Designing a minibinder against Pseudomonas fructose-bisphosphate aldolase

Target, fructose-bisphosphate aldolase from Pseudomonas: MDSVSTQFPVLYIDRHAPLVDLHACVSERMRAVNKLMTLFTCSRLSDSDPRDLGNIAAISRLLLQDASDVFDVIEARGLEAKRMAS

Starting binder: SEEEEEEVEIFLEAMEKLLEAAEDGDEDEFAELYRELKAKIDKAENENVLVGVIINIVNDSRKTDNFSTKKVYVKVLQPLLARLEVVLEENQ

All structures and binding outcomes here are computed predictions, not measurements.

1. How does Leu77Asp, in the binder's fourth helix, compare with the starting design, the first incumbent? Prediction: it ranks far worse. Leu77 rests against the target's Leu64, whereas the aspartate candidate cannot be placed on the target reliably. Burying a charge against a hydrophobic side chain is costly, which probably explains the result.

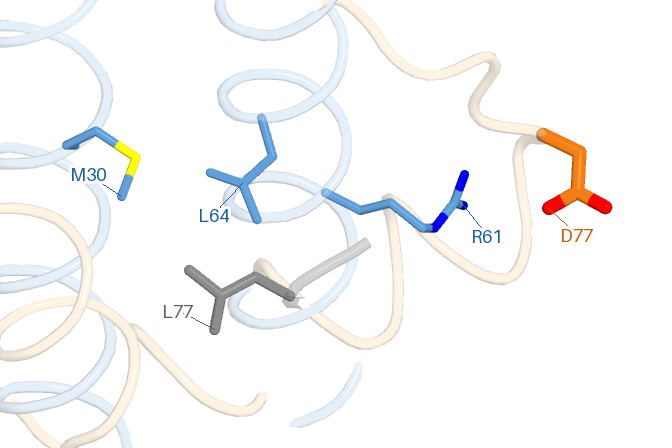
Leu77Asp laid onto the earlier design's pose near target Met30, Arg61 and Leu64, with the old side chain gray, the new one orange and target residues blue. Only one of the repeated predictions is pictured each time, with dashes for its possible hydrogen bonds; a bond that most other predictions lack is treated as absent in the text.

2. What does Glu47Arg + Leu84Tyr + Glu85Met do? Prediction: it comes out behind. The binder's glutamates give up their salt bridges to target Arg44 and Arg61, although Met85 still lies against Ala57, Ala58 and Arg61. Tyr84 meets target Ala57 instead of Phe40. Removing acidic partners from the arginines is a plausible cause, but the edits cannot be judged separately.

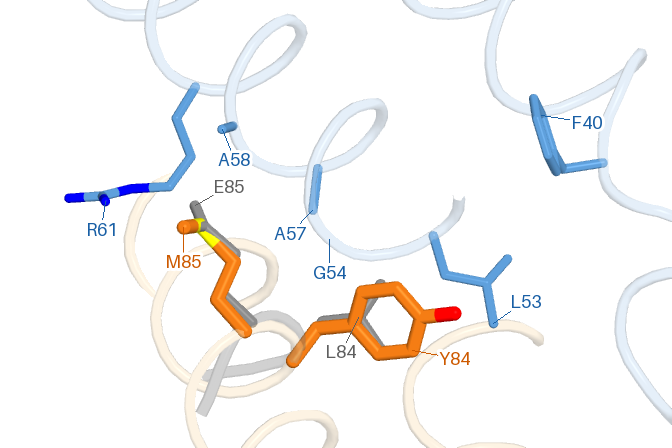
Glu85Met and Leu84Tyr with target Phe40, Ala57, Ala58 and Arg61.

3. How does Lys71Glu + Leu77Phe fare? Prediction: it binds worse. Binder position 71 stays against the target's Phe71, but its salt bridge to target Glu75 becomes an encounter between like charges. Phe77 keeps the contact with target Leu64. Repulsion is the more visible problem, though the larger ring may contribute.

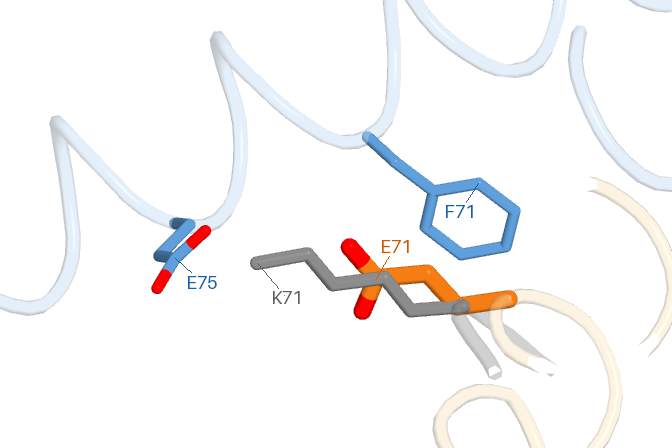
Lys71Glu with target Phe71 and Glu75.

4. What happens with Lys70Ala alone? Prediction: the edit diminishes binding. The binder's lysine hydrogen-bonds to target Ser27 and lays its chain against target Phe71. Alanine loses the bond and only grazes the ring, suggesting that this position needs reach.

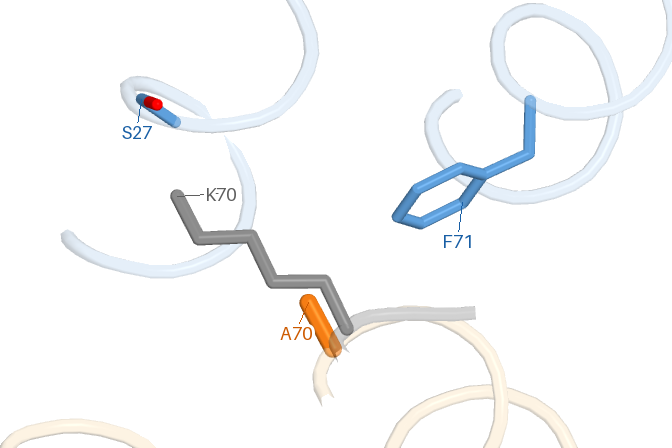
Lys70Ala with target Ser27 and Phe71.

5. Where does Val51Tyr + Val58Tyr + Leu77Ile rank? Prediction: far worse than the incumbent. The original residues meet target Phe40, Asn34 and Leu64 respectively, but the candidate has no dependable docked arrangement. Tyrosines in place of small valines may crowd the interface, and isoleucine's different branching could also matter.

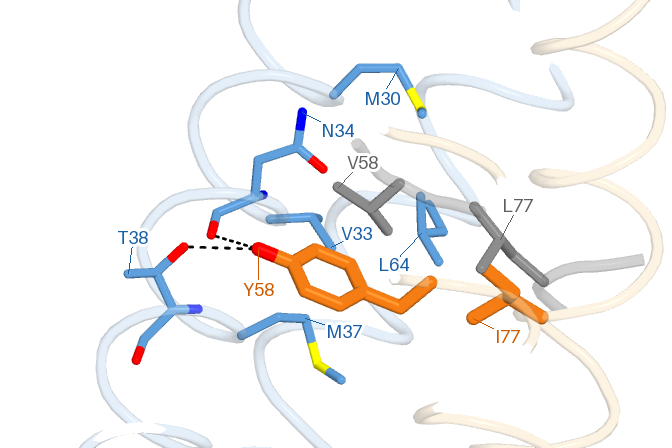
Val58Tyr and Leu77Ile with target Val33, Asn34, Met37 and Leu64.

6. What is the effect of Leu81Glu, in the fourth helix? Prediction: it ranks about the same, so the incumbent stays. Glutamate touches target Ser60, Arg61 and Leu64, just as leucine does. The nearby arginine may make an acid tolerable here, unlike at binder position 77, although no salt bridge appears.

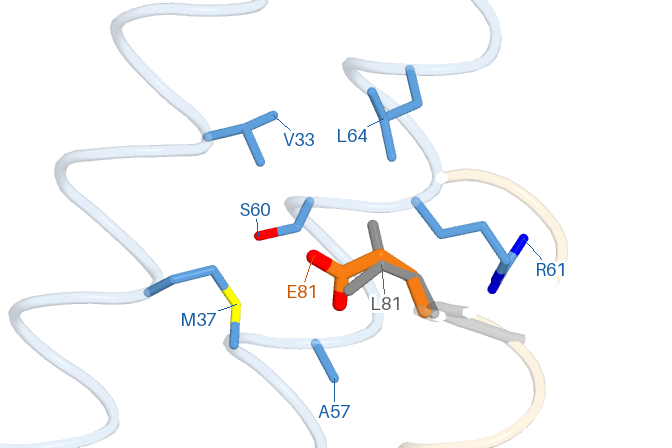
Leu81Glu with target Ser60, Arg61 and Leu64.

7. How does Val58Leu + Arg62Met + Gln92Ser compare? Prediction: it binds better and becomes the incumbent. Leu58 extends beyond target Asn34 to Val33 and Met37. Met62 trades a hydrogen bond to Asn34 for contact with target Met30 and Arg31, while the binder's last residue lets go of Pro50. Fuller hydrophobic coverage by the third helix probably outweighs the lost contacts.

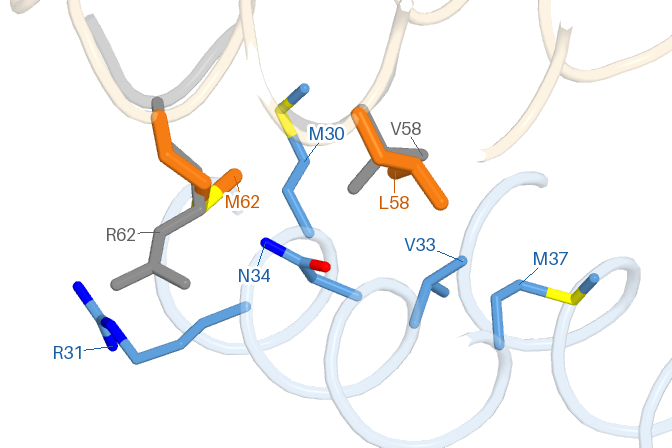
Val58Leu and Arg62Met with target Met30, Arg31, Val33, Asn34 and Met37.

8. What follows from Asn59Leu + Phe67Ser + Lys71Met? Prediction: the candidate comes out behind. Phe67 covers target His23, Val26, Phe71 and Ile74, while serine only brushes His23 and Phe71. Met71 stays against target Phe71 and Glu75 but cannot form a salt bridge. Binder position 59 remains marginal, so the other edits are likelier causes.

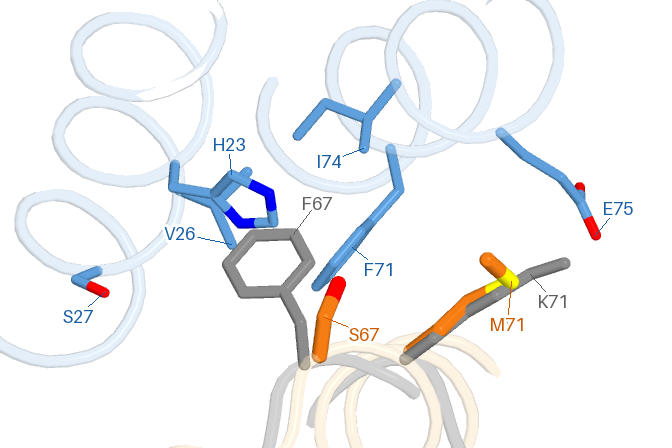
Phe67Ser and Lys71Met with target His23, Val26, Phe71, Ile74 and Glu75.

9. What about Asp26Ser, in a binder loop? Prediction: it boosts binding and is carried forward. Neither residue makes lasting contact with the target. Elsewhere, binder Val51, Leu84 and Leu88 leave target Phe40, while Val51 gains Leu53, Met62 gains Asn34 and Val74 gains Leu64. These shifts do not clearly explain the improvement.

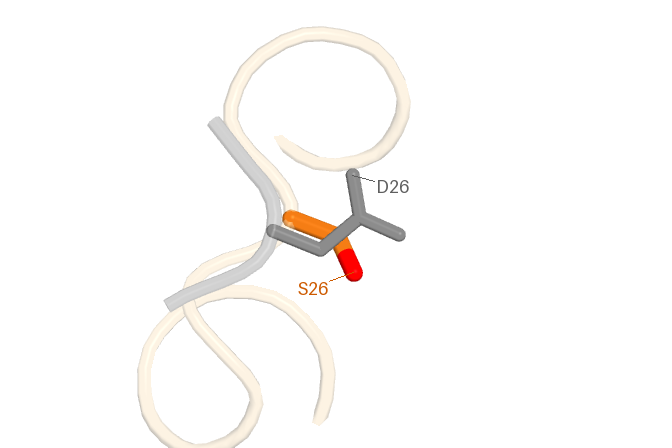
Asp26Ser, with no target residue close enough to be drawn.

10. How does Leu81Glu + Ala82Lys perform? Prediction: it binds far worse. Glu81 keeps leucine's contacts with target Ala57, Ser60 and Arg61 and adds Leu64. Ala82 sits against Arg61, but lysine finds no stable partner. Since Leu81Glu was neutral earlier, suspicion falls on a positive charge near the arginine, though the incumbent has changed since that test.

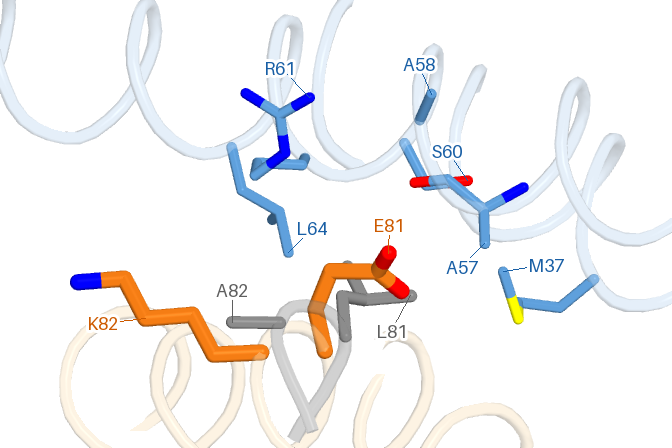
Leu81Glu and Ala82Lys with target Ala57, Ser60, Arg61 and Leu64.

11. What comes of Leu58Tyr + Gln78Met + Leu88Tyr? Prediction: it ranks far worse. Tyr58 exchanges target Asn34 for Leu64, and Met78 replaces a hydrogen bond to Gln65 with packing against Leu64 and Gln65. Tyr88 spreads from target Leu53 to Phe40, Pro50 and Gly54 and hydrogen-bonds to Arg44. The added contacts do not explain the drop, but bulky rings may strain the fit.

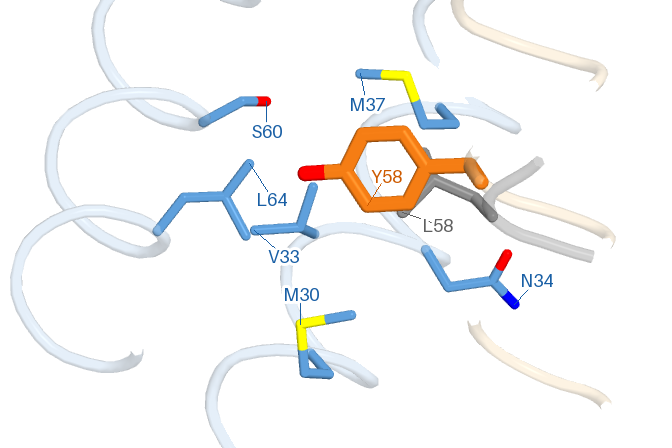
Leu58Tyr with target Val33, Asn34, Met37 and Leu64.

12. How does Lys71Tyr do by itself? Prediction: it diminishes binding. Tyrosine stays against target Phe71 and Glu75 and hydrogen-bonds to Asp72 and Glu75, but the salt bridge is gone. Together with the glutamate and methionine candidates, this suggests that the acidic patch prefers a positive charge.

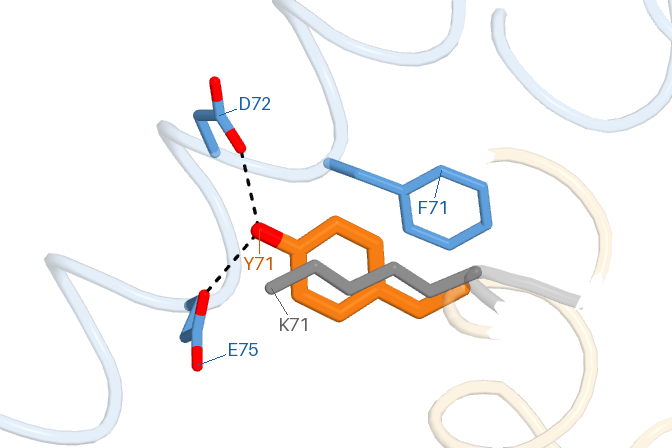
Lys71Tyr with target Phe71, Asp72 and Glu75.

13. Where does Phe67Thr + Gln78Ile land? Prediction: it comes out ahead and takes over as the incumbent. Thr67 holds target His23 and Phe71 while releasing Val26, so a ring seems unnecessary there. Ile78 swaps the hydrogen bond to target Gln65 for packing against Leu64 and Gln65, and binder Lys71 gains a salt bridge to Asp72. Better coverage of Leu64 may help, but neither edit is tested alone.

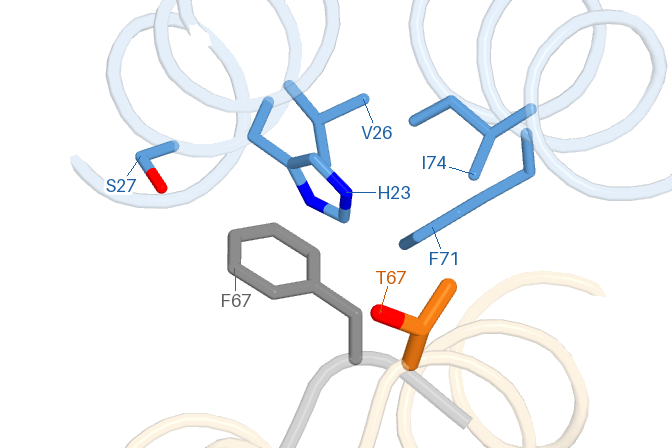
Phe67Thr with target His23, Val26 and Phe71.

14. What does Ala39Lys + Ser61Gly change? Prediction: the ranking is essentially unchanged, and the edits are not kept. Binder position 39, in the second helix, stays clear of the target, and position 61 only skims target Met30 with either residue. Such peripheral sites probably contribute little.

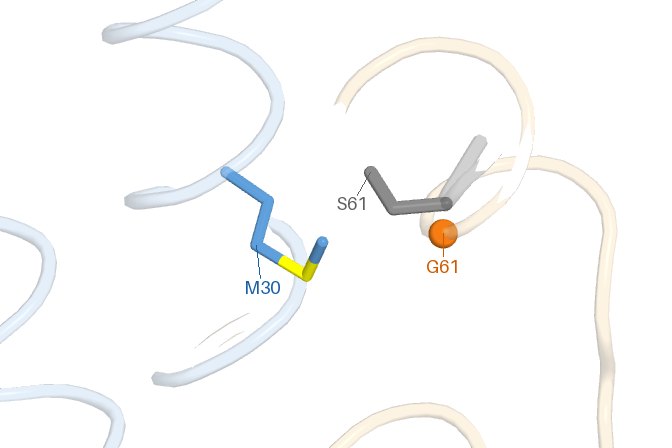
Ser61Gly with target Met30.

15. And Gly25Lys, in a binder loop? Prediction: it binds about as well as the incumbent, which remains. Neither glycine nor lysine engages the target. Although the neighbouring Asp26Ser helped, this edit shows that altering the loop is not enough in itself.

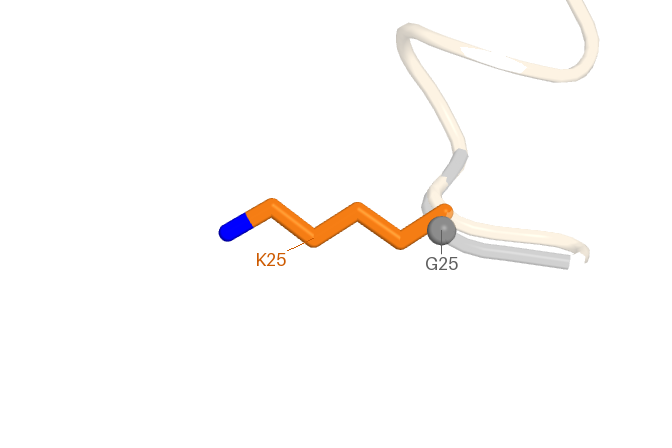
Gly25Lys, with no target residue near enough to be shown.

16. How does Leu18Phe + Asn59Lys + Leu88Ala rank? Prediction: about level, leaving the incumbent in place. Binder position 18 is away from the interface, and position 59 still only grazes target Asn34. Ala88 retains target Leu53 but loses Phe40, while binder Glu47 and Val51 pick up Leu53. This end of the interface appears able to rearrange at little cost.

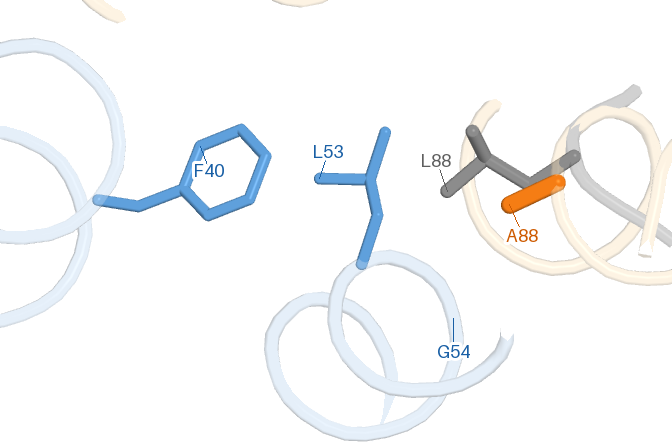
Leu88Ala with target Phe40, Leu53 and Gly54.

17. What difference does Leu58Ile make? Prediction: it ranks about the same and is not adopted. Leucine contacts target Val33 and Met37, whereas isoleucine contacts Val33 and Asn34. Either medium-sized aliphatic side chain seems to suit this spot.

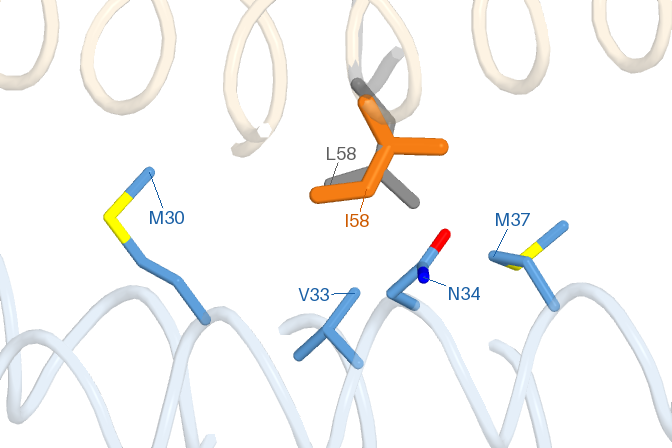
Leu58Ile with target Val33, Asn34 and Met37.

18. How does Ile78Met + Glu85Gln fare? Prediction: it binds far worse. Met78 keeps target Leu64 and Gln65 and reaches Arg61. Gln85 stays beside target Ala57 and Ala58, but its link to Arg61 changes from a salt bridge to a hydrogen bond. The lost charge is a plausible cause, yet Met78 also appears in candidate 11, so either edit may be responsible.

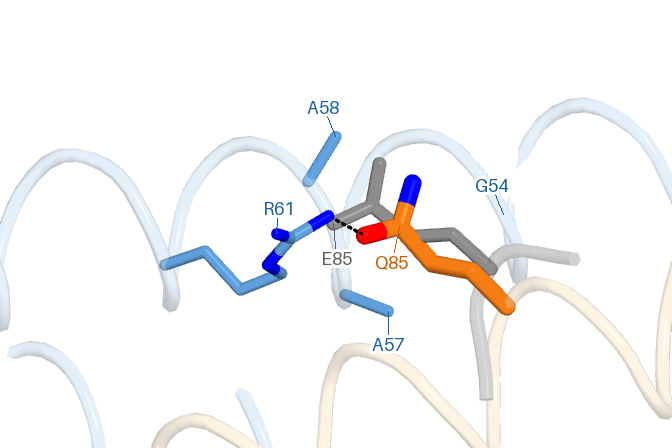
Glu85Gln with target Ala57, Ala58 and Arg61.

The best design overall is candidate 13, which carries Asp26Ser + Val58Leu + Arg62Met + Phe67Thr + Gln78Ile + Gln92Ser. It ranks far better than the starting design, and its interface is predicted with confidence.

Final binder: SEEEEEEVEIFLEAMEKLLEAAEDGSEDEFAELYRELKAKIDKAENENVLVGVIINILNDSMKTDNTSTKKVYVKVLIPLLARLEVVLEENS

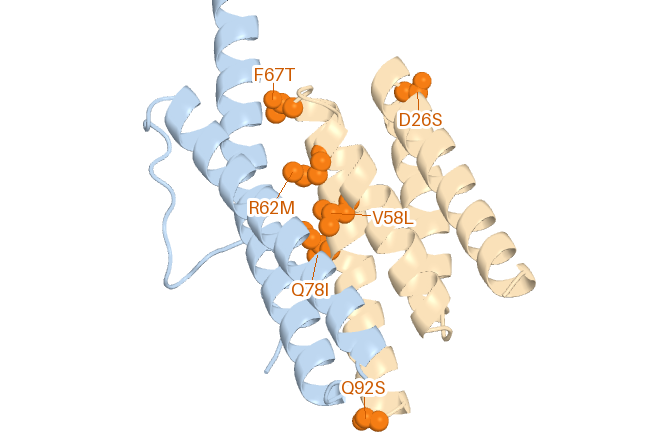
The final complex, with the target pale blue, the binder pale orange and side chains that differ from the start as orange spheres.

The predictions favor a hydrophobic face on the binder's third and fourth helices. Leu77 and Ile78 cover target Leu64, and Val74 sits among Met30, Leu64, Ser68 and Phe71. Leucine or isoleucine at binder position 58 meets target Val33, Met62 meets Met30, and Ile54 and Ile55 cover Met37. Binder Val51, Leu84 and Leu88 surround target Phe40, although position 88 appears forgiving.

Around this face, the predictions favor complementary charges: binder Lys71 for target Asp72 and Glu75, Glu85 for Arg61, and Glu47 for Arg44, with the glutamates supported only by combined edits. Beside target Phe71, binder position 70 does better with lysine than alanine, while threonine suffices at 67. Away from the interface, serine is favored over aspartate at binder position 26, for unclear reasons.

The clearest things to avoid in the binder are aspartate at 77, truncation at 70 and loss of the positive charge at 71. Tyrosine at 58, methionine at 78 and lysine at 82 also warrant caution, since they appear only in combinations predicted to bind far worse.